# Reading the interface between a minibinder and a DUF1902 protein

The starting design is a helical minibinder of 90 residues, resting its second and third helices against a DUF1902 domain-containing protein from the Terrabacteria group. All structures and binding outcomes here are computed, not measured.

Target sequence: MIKLRIIYNYEKKRWELYHQDVEIEIASNHNIYELIMTADLIAKLIKPAQVVFIPQSLPKEIVINEYV

Starting design: MERLRRRARRLLREVQEQAREVARRLAAENGGPNPDDYDDSYYQQLKGIAAAFFMILEMIEQGASEEEAEEKIDDAEQEFQKVLEMLRQQ

The predicted pose of the binder on its target:
């Protein structure tokens, strides 16, 4: 199952979306809700997939949405 | 599978070109802000569809079946056509 990871970039002050196995930024947005909508569009197209949030302070993934 | 790779790469280029066109139009309207930071809904949808084609190409490289790859390419192209239709209505 593919994971799309949303993390905050403190240097650029924006939310960024990454593919789990490619350390390349897929998308970014200053508004997390818009980035989640983009991530959901991608997850639907590449299902089965999850959209996850990773808090910077904890090594923990929070599943936002799952598409199968 | 070579045909599906060529189709996905072509569609990726087309989506990216449309994203650049939207960014140019927004920059013209707004007096030149950086389009890469633009939060525009259509721009973001095109960027998302481009990312999907990129990941489909990765799935093909990792051995996805022709049936699975074609289905995903068809779905991504359908989303692209929806965005194009919405842009024409503006």

Binder Ala52, Met55, Met59, Lys72, Ala76 and Glu79 cover a hydrophobic helix face formed by target Leu41, Ile42, Leu45 and Ile46. Binder Met55 also reaches target His19 and Ile26, while binder Asp37, Asp39 and Gln44 meet a more polar region.

## 1. D37W+D39E+A51V

Is D37W+D39E+A51V a gain-of-affinity combination?

Prediction: No, modelled affinity falls sharply. Originally, binder Asp37 forms a salt bridge with target Arg14, Asp39 rests against target Asn29, and Ala51 grazes target Ile26 and Ile42. Tryptophan cannot keep that salt bridge, but the variant has no reliable placement, and no single substitution can be blamed.

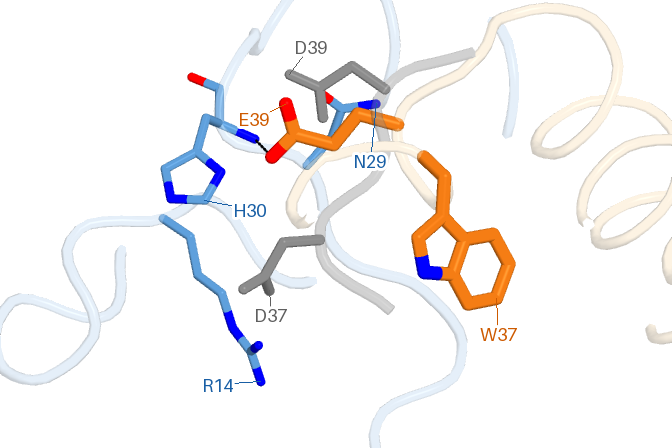
Binder D39E and D37W near target Arg14, Asn29 and His30, with old side chains gray, new ones orange and target residues blue. The close-ups each come from a single predicted structure, whose polar contacts are dashed; the discussion ignores those that don't recur across predictions.

## 2. D39N

Would D39N make this binder worse or better at binding the target?

Prediction: Much worse, with no dependable pose. Asparagine nearly matches the shape of binder Asp39, beside target Asn29, but lacks its charge. This suggests that the carboxylate itself matters.

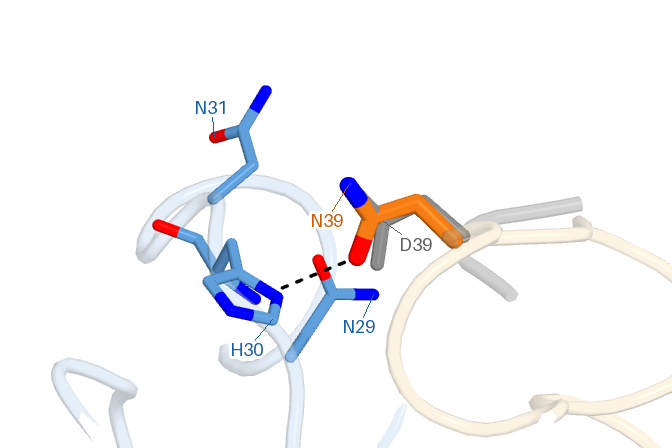
Binder D39N beside target Asn29, His30 and Asn31.

## 3. D39L

How does the D39L variant bind compared with the starting design?

Prediction: It is expected to bind far more weakly. Leucine brings neither charge nor side-chain hydrogen bonding to the polar surroundings of target Asn29, which may be why no clear complex emerges. The starting sequence remains the working design.

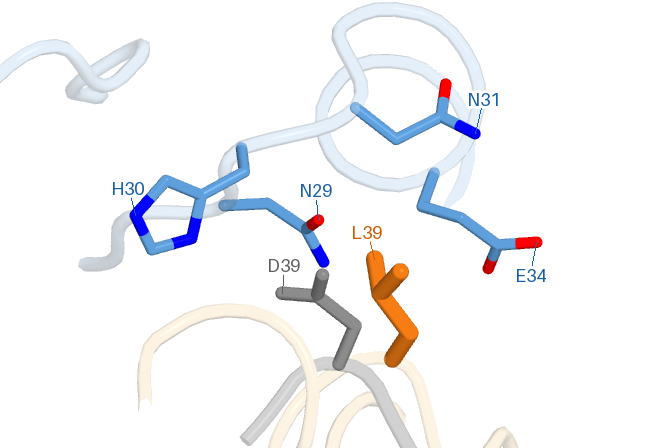
Binder D39L, laid onto the earlier pose, near target Asn29, His30, Asn31 and Glu34.

## 4. E58R

Does E58R weaken or strengthen binding to the target?

Prediction: It strengthens computed binding. Neither glutamate nor arginine holds a lasting target contact from this helix 2 position, so contacts do not explain the benefit of reversing the charge. E58R enters the working design.

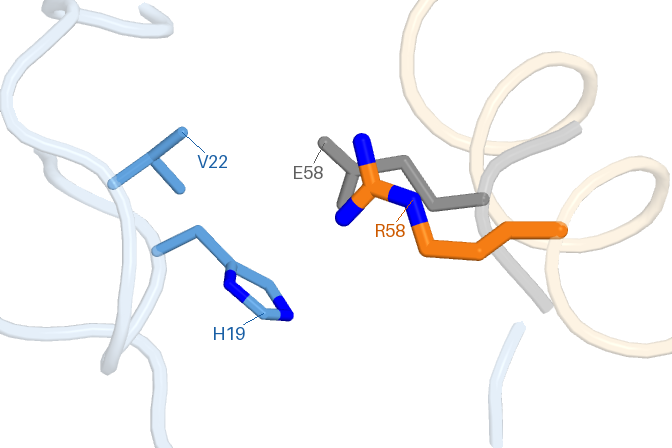
Binder E58R with target His19 and Val22.

## 5. Q18E+D40H+R58E

Does Q18E+D40H+R58E strengthen or weaken the complex?

Prediction: It weakens the modelled complex. None of these positions consistently touches the target, before or after. Elsewhere, binder Ala51 gains contact with target Ile42, but binder Asp39 and Gln44 lose their hydrogen bonds to target His30 and the Ser28 backbone. Undoing E58R plausibly contributes, though the other substitutions could too.

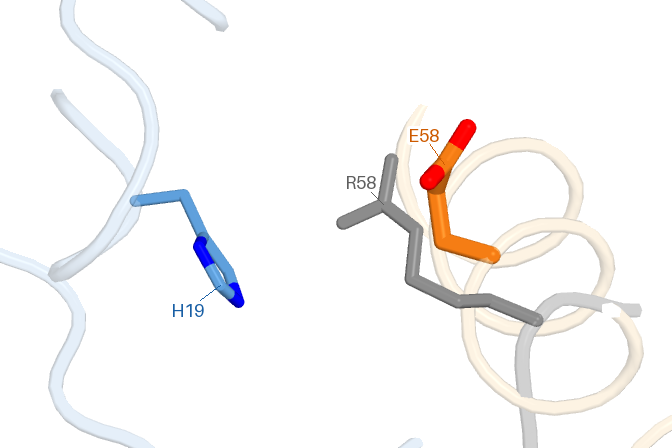
Binder R58E with target His19.

## 6. K72M+A76G+E79V

Does K72M+A76G+E79V bring a gain in affinity?

Prediction: No, expected affinity drops steeply, and the binder's placement becomes uncertain. In the working design, Lys72 hydrogen-bonds to the target Lys47 backbone, Ala76 meets target Leu45, and Glu79 lies against target Leu41 and Leu45. Methionine cannot donate that bond, and glycine and valine are poorer helix formers, so any of the three could hurt.

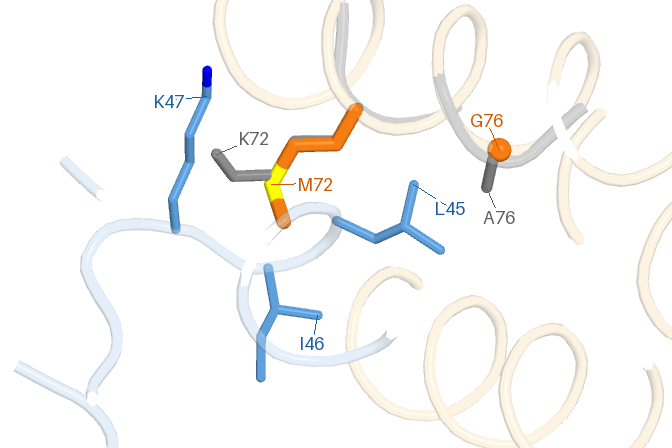
Binder K72M and A76G, overlaid on the earlier pose, with target Leu45, Ile46 and Lys47.

## 7. Q44I+K47L+M55L

Would Q44I+K47L+M55L make binding worse or better?

Prediction: Better, in the model. Binder position 44 trades a hydrogen bond to the target Ser28 backbone for isoleucine packing against target Glu34 and Thr38. Binder position 47 gives up a glancing touch on target Ile26. Binder Leu55 keeps methionine's contacts with target His19 and Ile46 but loses Ile26 and Ile42.

Other contacts shift too. Binder Ala51 now meets target Ile42, Phe54 meets target Val22, and Arg58 hydrogen-bonds to the target Asp21 backbone, while Asp39 loses its bond to target His30. The new contacts may outweigh the lost ones, but credit belongs to the group, and all three substitutions are carried forward.

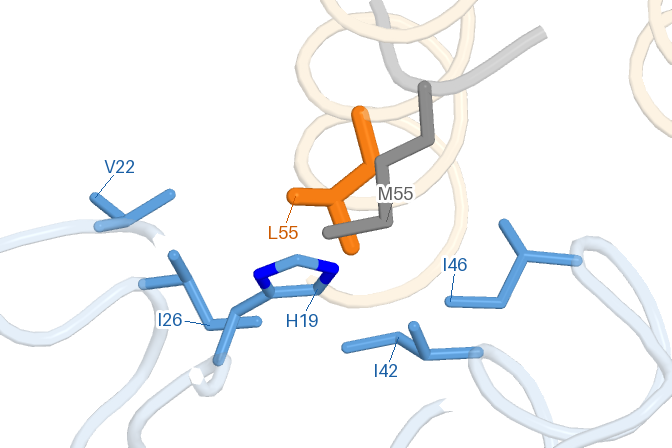
Binder M55L among target His19, Val22, Ile26, Ile42 and Ile46.

## 8. R58N

How does the R58N variant bind compared with the working design?

Prediction: Its computed binding is much weaker, with no trustworthy pose. Binder Arg58 now bonds to the target Asp21 backbone and lies along target Val22. Asparagine can donate hydrogen bonds too, but is probably too short to span the gap.

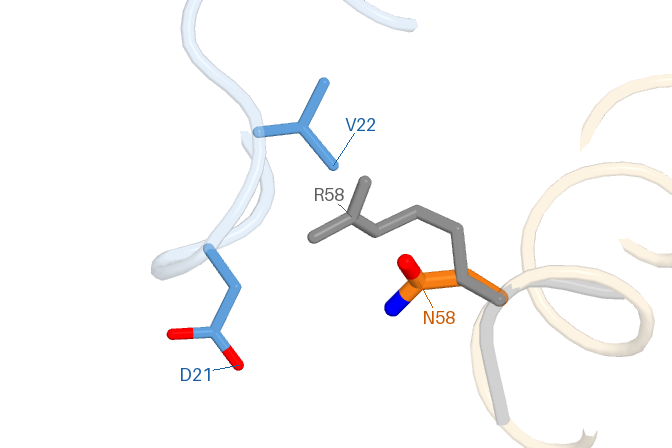
Binder R58N, placed on the earlier pose, with target Asp21 and Val22.

## 9. Y38R

Does Y38R weaken or strengthen binding?

Prediction: It greatly weakens modelled binding, leaving the pose unresolved. Binder Tyr38 has no persistent target contact, so the interface offers no direct explanation. Its ring might support the binder's own fold.

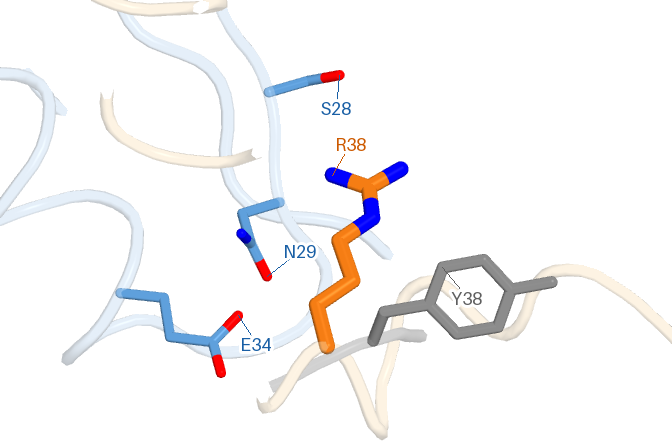
Binder Y38R near target Ser28, Asn29 and Glu34.

## 10. D39L

In the current working design, does D39L strengthen or weaken the complex?

Prediction: It again severely weakens the computed complex, and no reliable pose appears. Binder Asp39 no longer has a regular partner on the target, so its role may be internal: a negative charge near the beginning of a helix often stabilizes it.

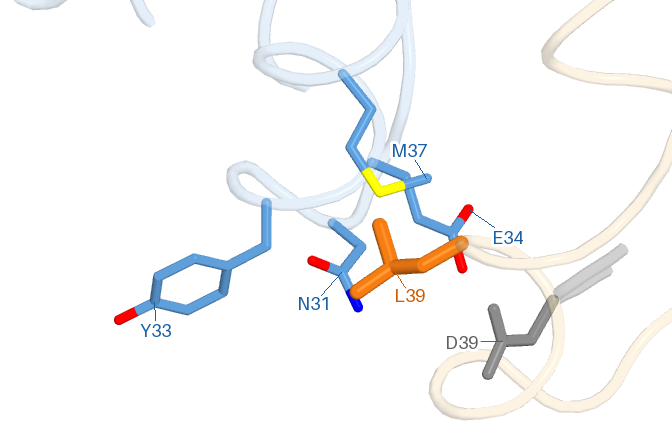
Binder D39L, superimposed on the earlier pose, near target Asn31, Tyr33, Glu34 and Met37.

## 11. D40H

Is D40H a gain-of-affinity substitution?

Prediction: Yes, modelled affinity improves. Binder Asp40 makes no sustained contact, whereas His40 both presses against and hydrogen-bonds to target Glu34. Binder Leu55 also picks up target Ile26. A hydrogen-bond donor likely suits the target's carboxylate better than another acid does. D40H joins the working design, a reminder that a losing combination such as design 5 can contain a substitution that helps in another setting.

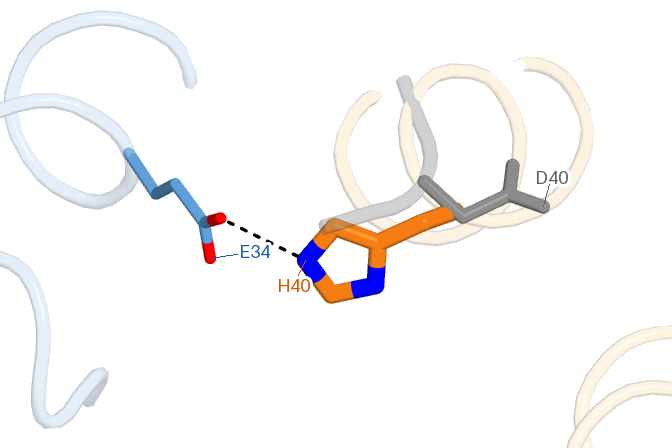
Binder D40H beside target Glu34.

## 12. R58Y

Would R58Y make this binder worse or better at binding?

Prediction: Neither; expected binding is about the same. Tyrosine keeps the hydrogen bond to the target Asp21 backbone and the contact with Val22, and adds packing against Asp21. Binder Ile44 gains a backbone hydrogen bond to target Thr38, and Ala51 meets target Ile26, without a net benefit. Given the glutamate and asparagine results, a long donor seems more important than positive charge. Arg58 stays.

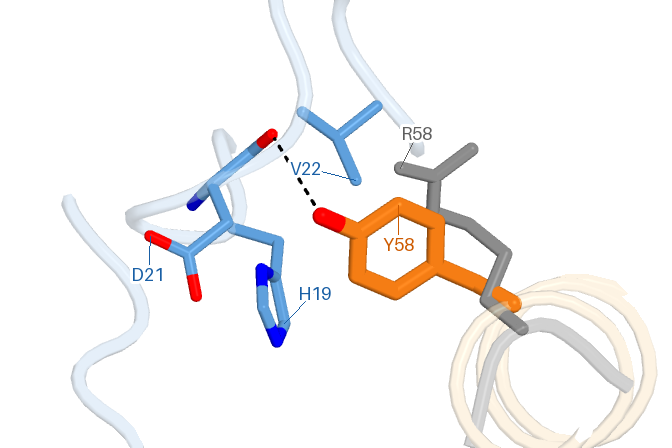
Binder R58Y with target His19, Asp21 and Val22.

## 13. E21R

How does the E21R variant bind compared with the working design?

Prediction: It is expected to bind about equally well. This helix 1 position has no stable target contact with either charge, which fits the neutral result. The working design keeps Glu21.

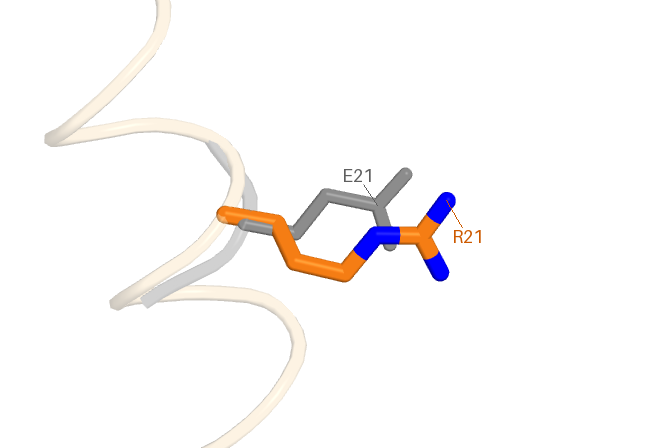
Binder E21R, with no target residue near enough to draw.

## 14. L55Y

Does L55Y weaken or strengthen binding to the target?

Prediction: It weakens computed binding drastically, and the binder finds no convincing position. Binder Leu55 nestles among target His19, Ile26 and Ile46. This site accepts methionine and leucine, but a rigid ring with a polar hydroxyl probably crowds it.

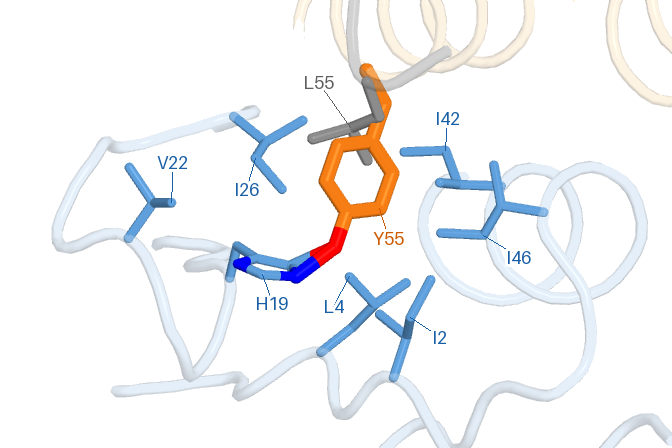
Binder L55Y amid target residues including His19, Val22, Ile26, Ile42 and Ile46.

## 15. G48E

Does G48E strengthen or weaken the complex?

Prediction: The modelled complex is far weaker and its arrangement uncertain. Binder Gly48 just brushes target Thr38 and Ile42. Having no side chain may let the helices approach closely, whereas glutamate would wedge bulk and charge between them.

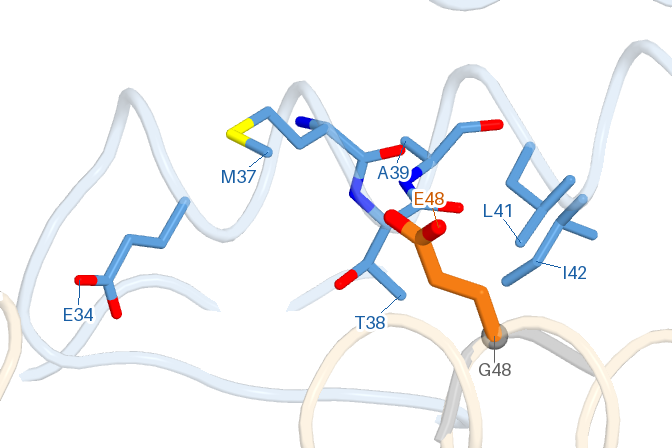
Binder G48E, laid onto the earlier pose, facing target Met37, Thr38, Leu41 and Ile42.

## 16. F54L

Is F54L a gain-of-affinity substitution?

Prediction: No, computed affinity falls a long way. Binder Phe54 covers target Val22 and Ile26, while leucine holds neither, and binder Arg58 also loses its bond to the target Asp21 backbone. Hydrophobicity alone appears insufficient without the ring's reach.

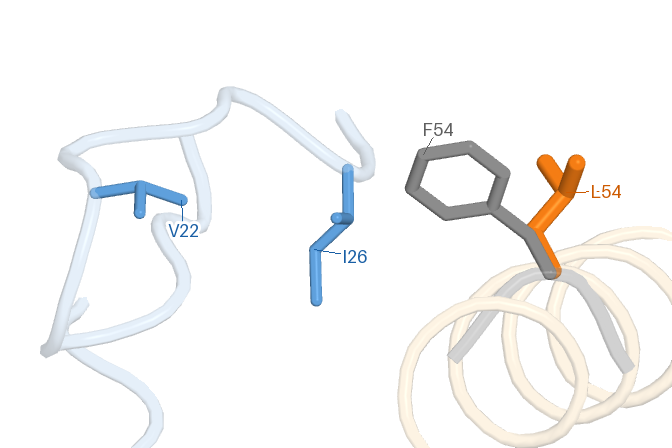
Binder F54L with target Val22 and Ile26.

## 17. K72D

Would K72D make binding worse or better?

Prediction: Far worse, with no well-defined pose in the model. Binder Lys72 lies against target Ile46 and hydrogen-bonds to the target Lys47 backbone. Short, acidic aspartate can probably do neither job.

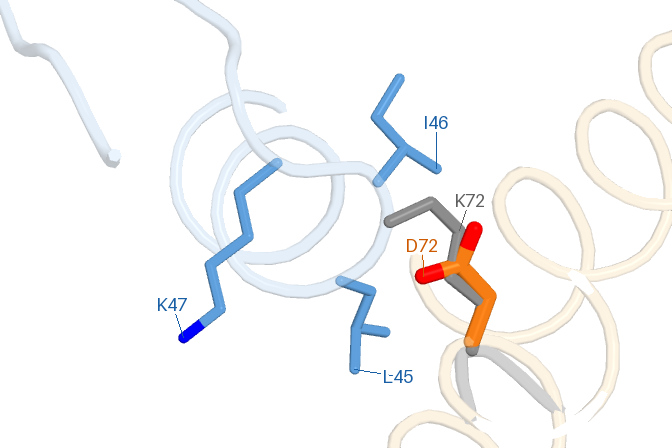
Binder K72D, overlaid on the earlier pose, with target Leu45, Ile46 and Lys47.

## 18. D75Q

How does the D75Q variant bind compared with the working design?

Prediction: It is expected to bind much more weakly and cannot be placed reliably. Binder Asp75 only skims target Leu45, so contacts leave the loss unexplained. Longer-range attraction to target Lys44 and Lys47 is one possibility.

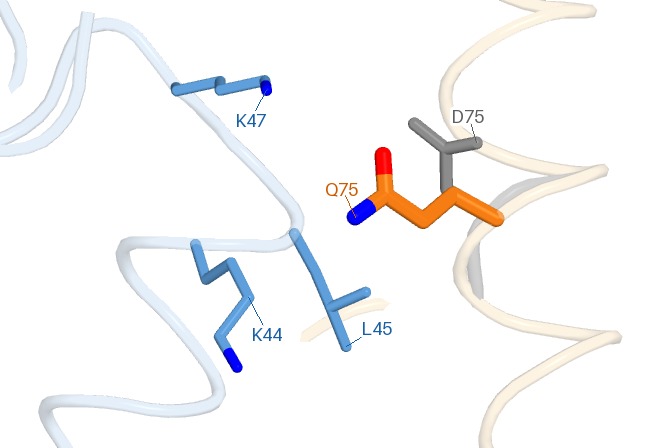
Binder D75Q near target Lys44, Leu45 and Lys47.

## 19. F54Y+K72R+D75V

Does F54Y+K72R+D75V weaken or strengthen binding?

Prediction: It weakens modelled binding heavily, leaving no credible pose. F54Y adds a hydroxyl near target Val22 and Ile26, K72R enlarges the group meeting target Ile46 and Lys47, and D75V removes a charge beside target Leu45. Design 18 makes the last a suspect, but their effects cannot be separated.

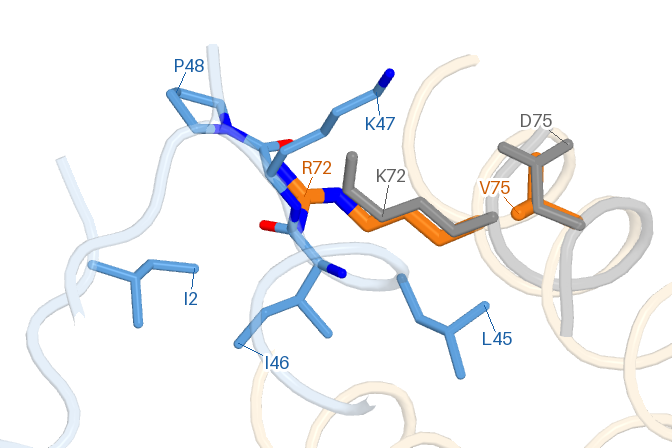
Binder K72R and D75V with target Ile2, Leu45, Ile46, Lys47 and Pro48.

## The final design

The best overall is design 11, carrying D40H+Q44I+K47L+M55L+E58R. It is predicted to bind far better than the starting design, with a confidently modelled interface.

Final sequence: MERLRRRARRLLREVQEQAREVARRLAAENGGPNPDDYDHSYYIQLLGIAAAFFLILRMIEQGASEEEAEEKIDDAEQEFQKVLEMLRQQ

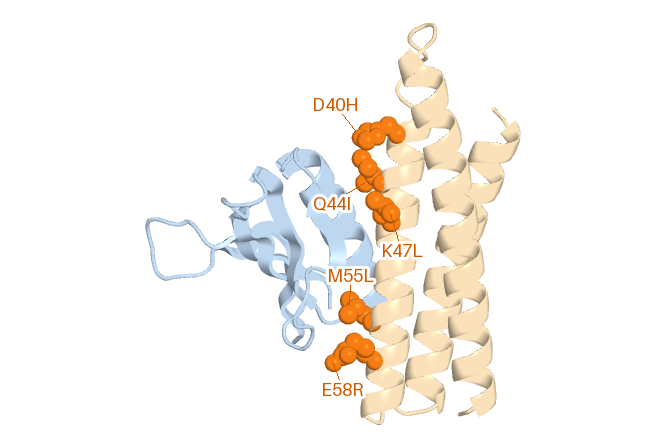
The whole final complex, with the target pale blue, the binder pale orange and side chains that differ from the start as orange spheres.

## What this target wants from a binder

The predictions favor a closely fitted hydrophobic center. Binder Ile49, Ala51, Ala52, Leu55, Met59 and Ala76 cover target Leu41, Ile42, Leu45 and Ile46, helped by binder Gln45 and Glu79, which also forms a salt bridge with target Lys44. Binder position 55 suits an aliphatic side chain, position 54 a phenyl ring reaching target Val22 and Ile26, and position 48 glycine. Binder Ile44, introduced within a group, extends the packing to target Glu34, Met37 and Thr38.

Around that center, they favor hydrogen-bond donors on the binder: histidine at 40 for target Glu34, arginine or tyrosine at 58 for the target Asp21 backbone, and lysine at 72 for the target Lys47 backbone.

They disfavor glutamate at binder position 48, tyrosine at 55, and shorter side chains at 54, 58 and 72. They also favor keeping binder Tyr38, Asp39 and Asp75, where every replacement tried lowers predicted binding despite little direct contact in the final complex.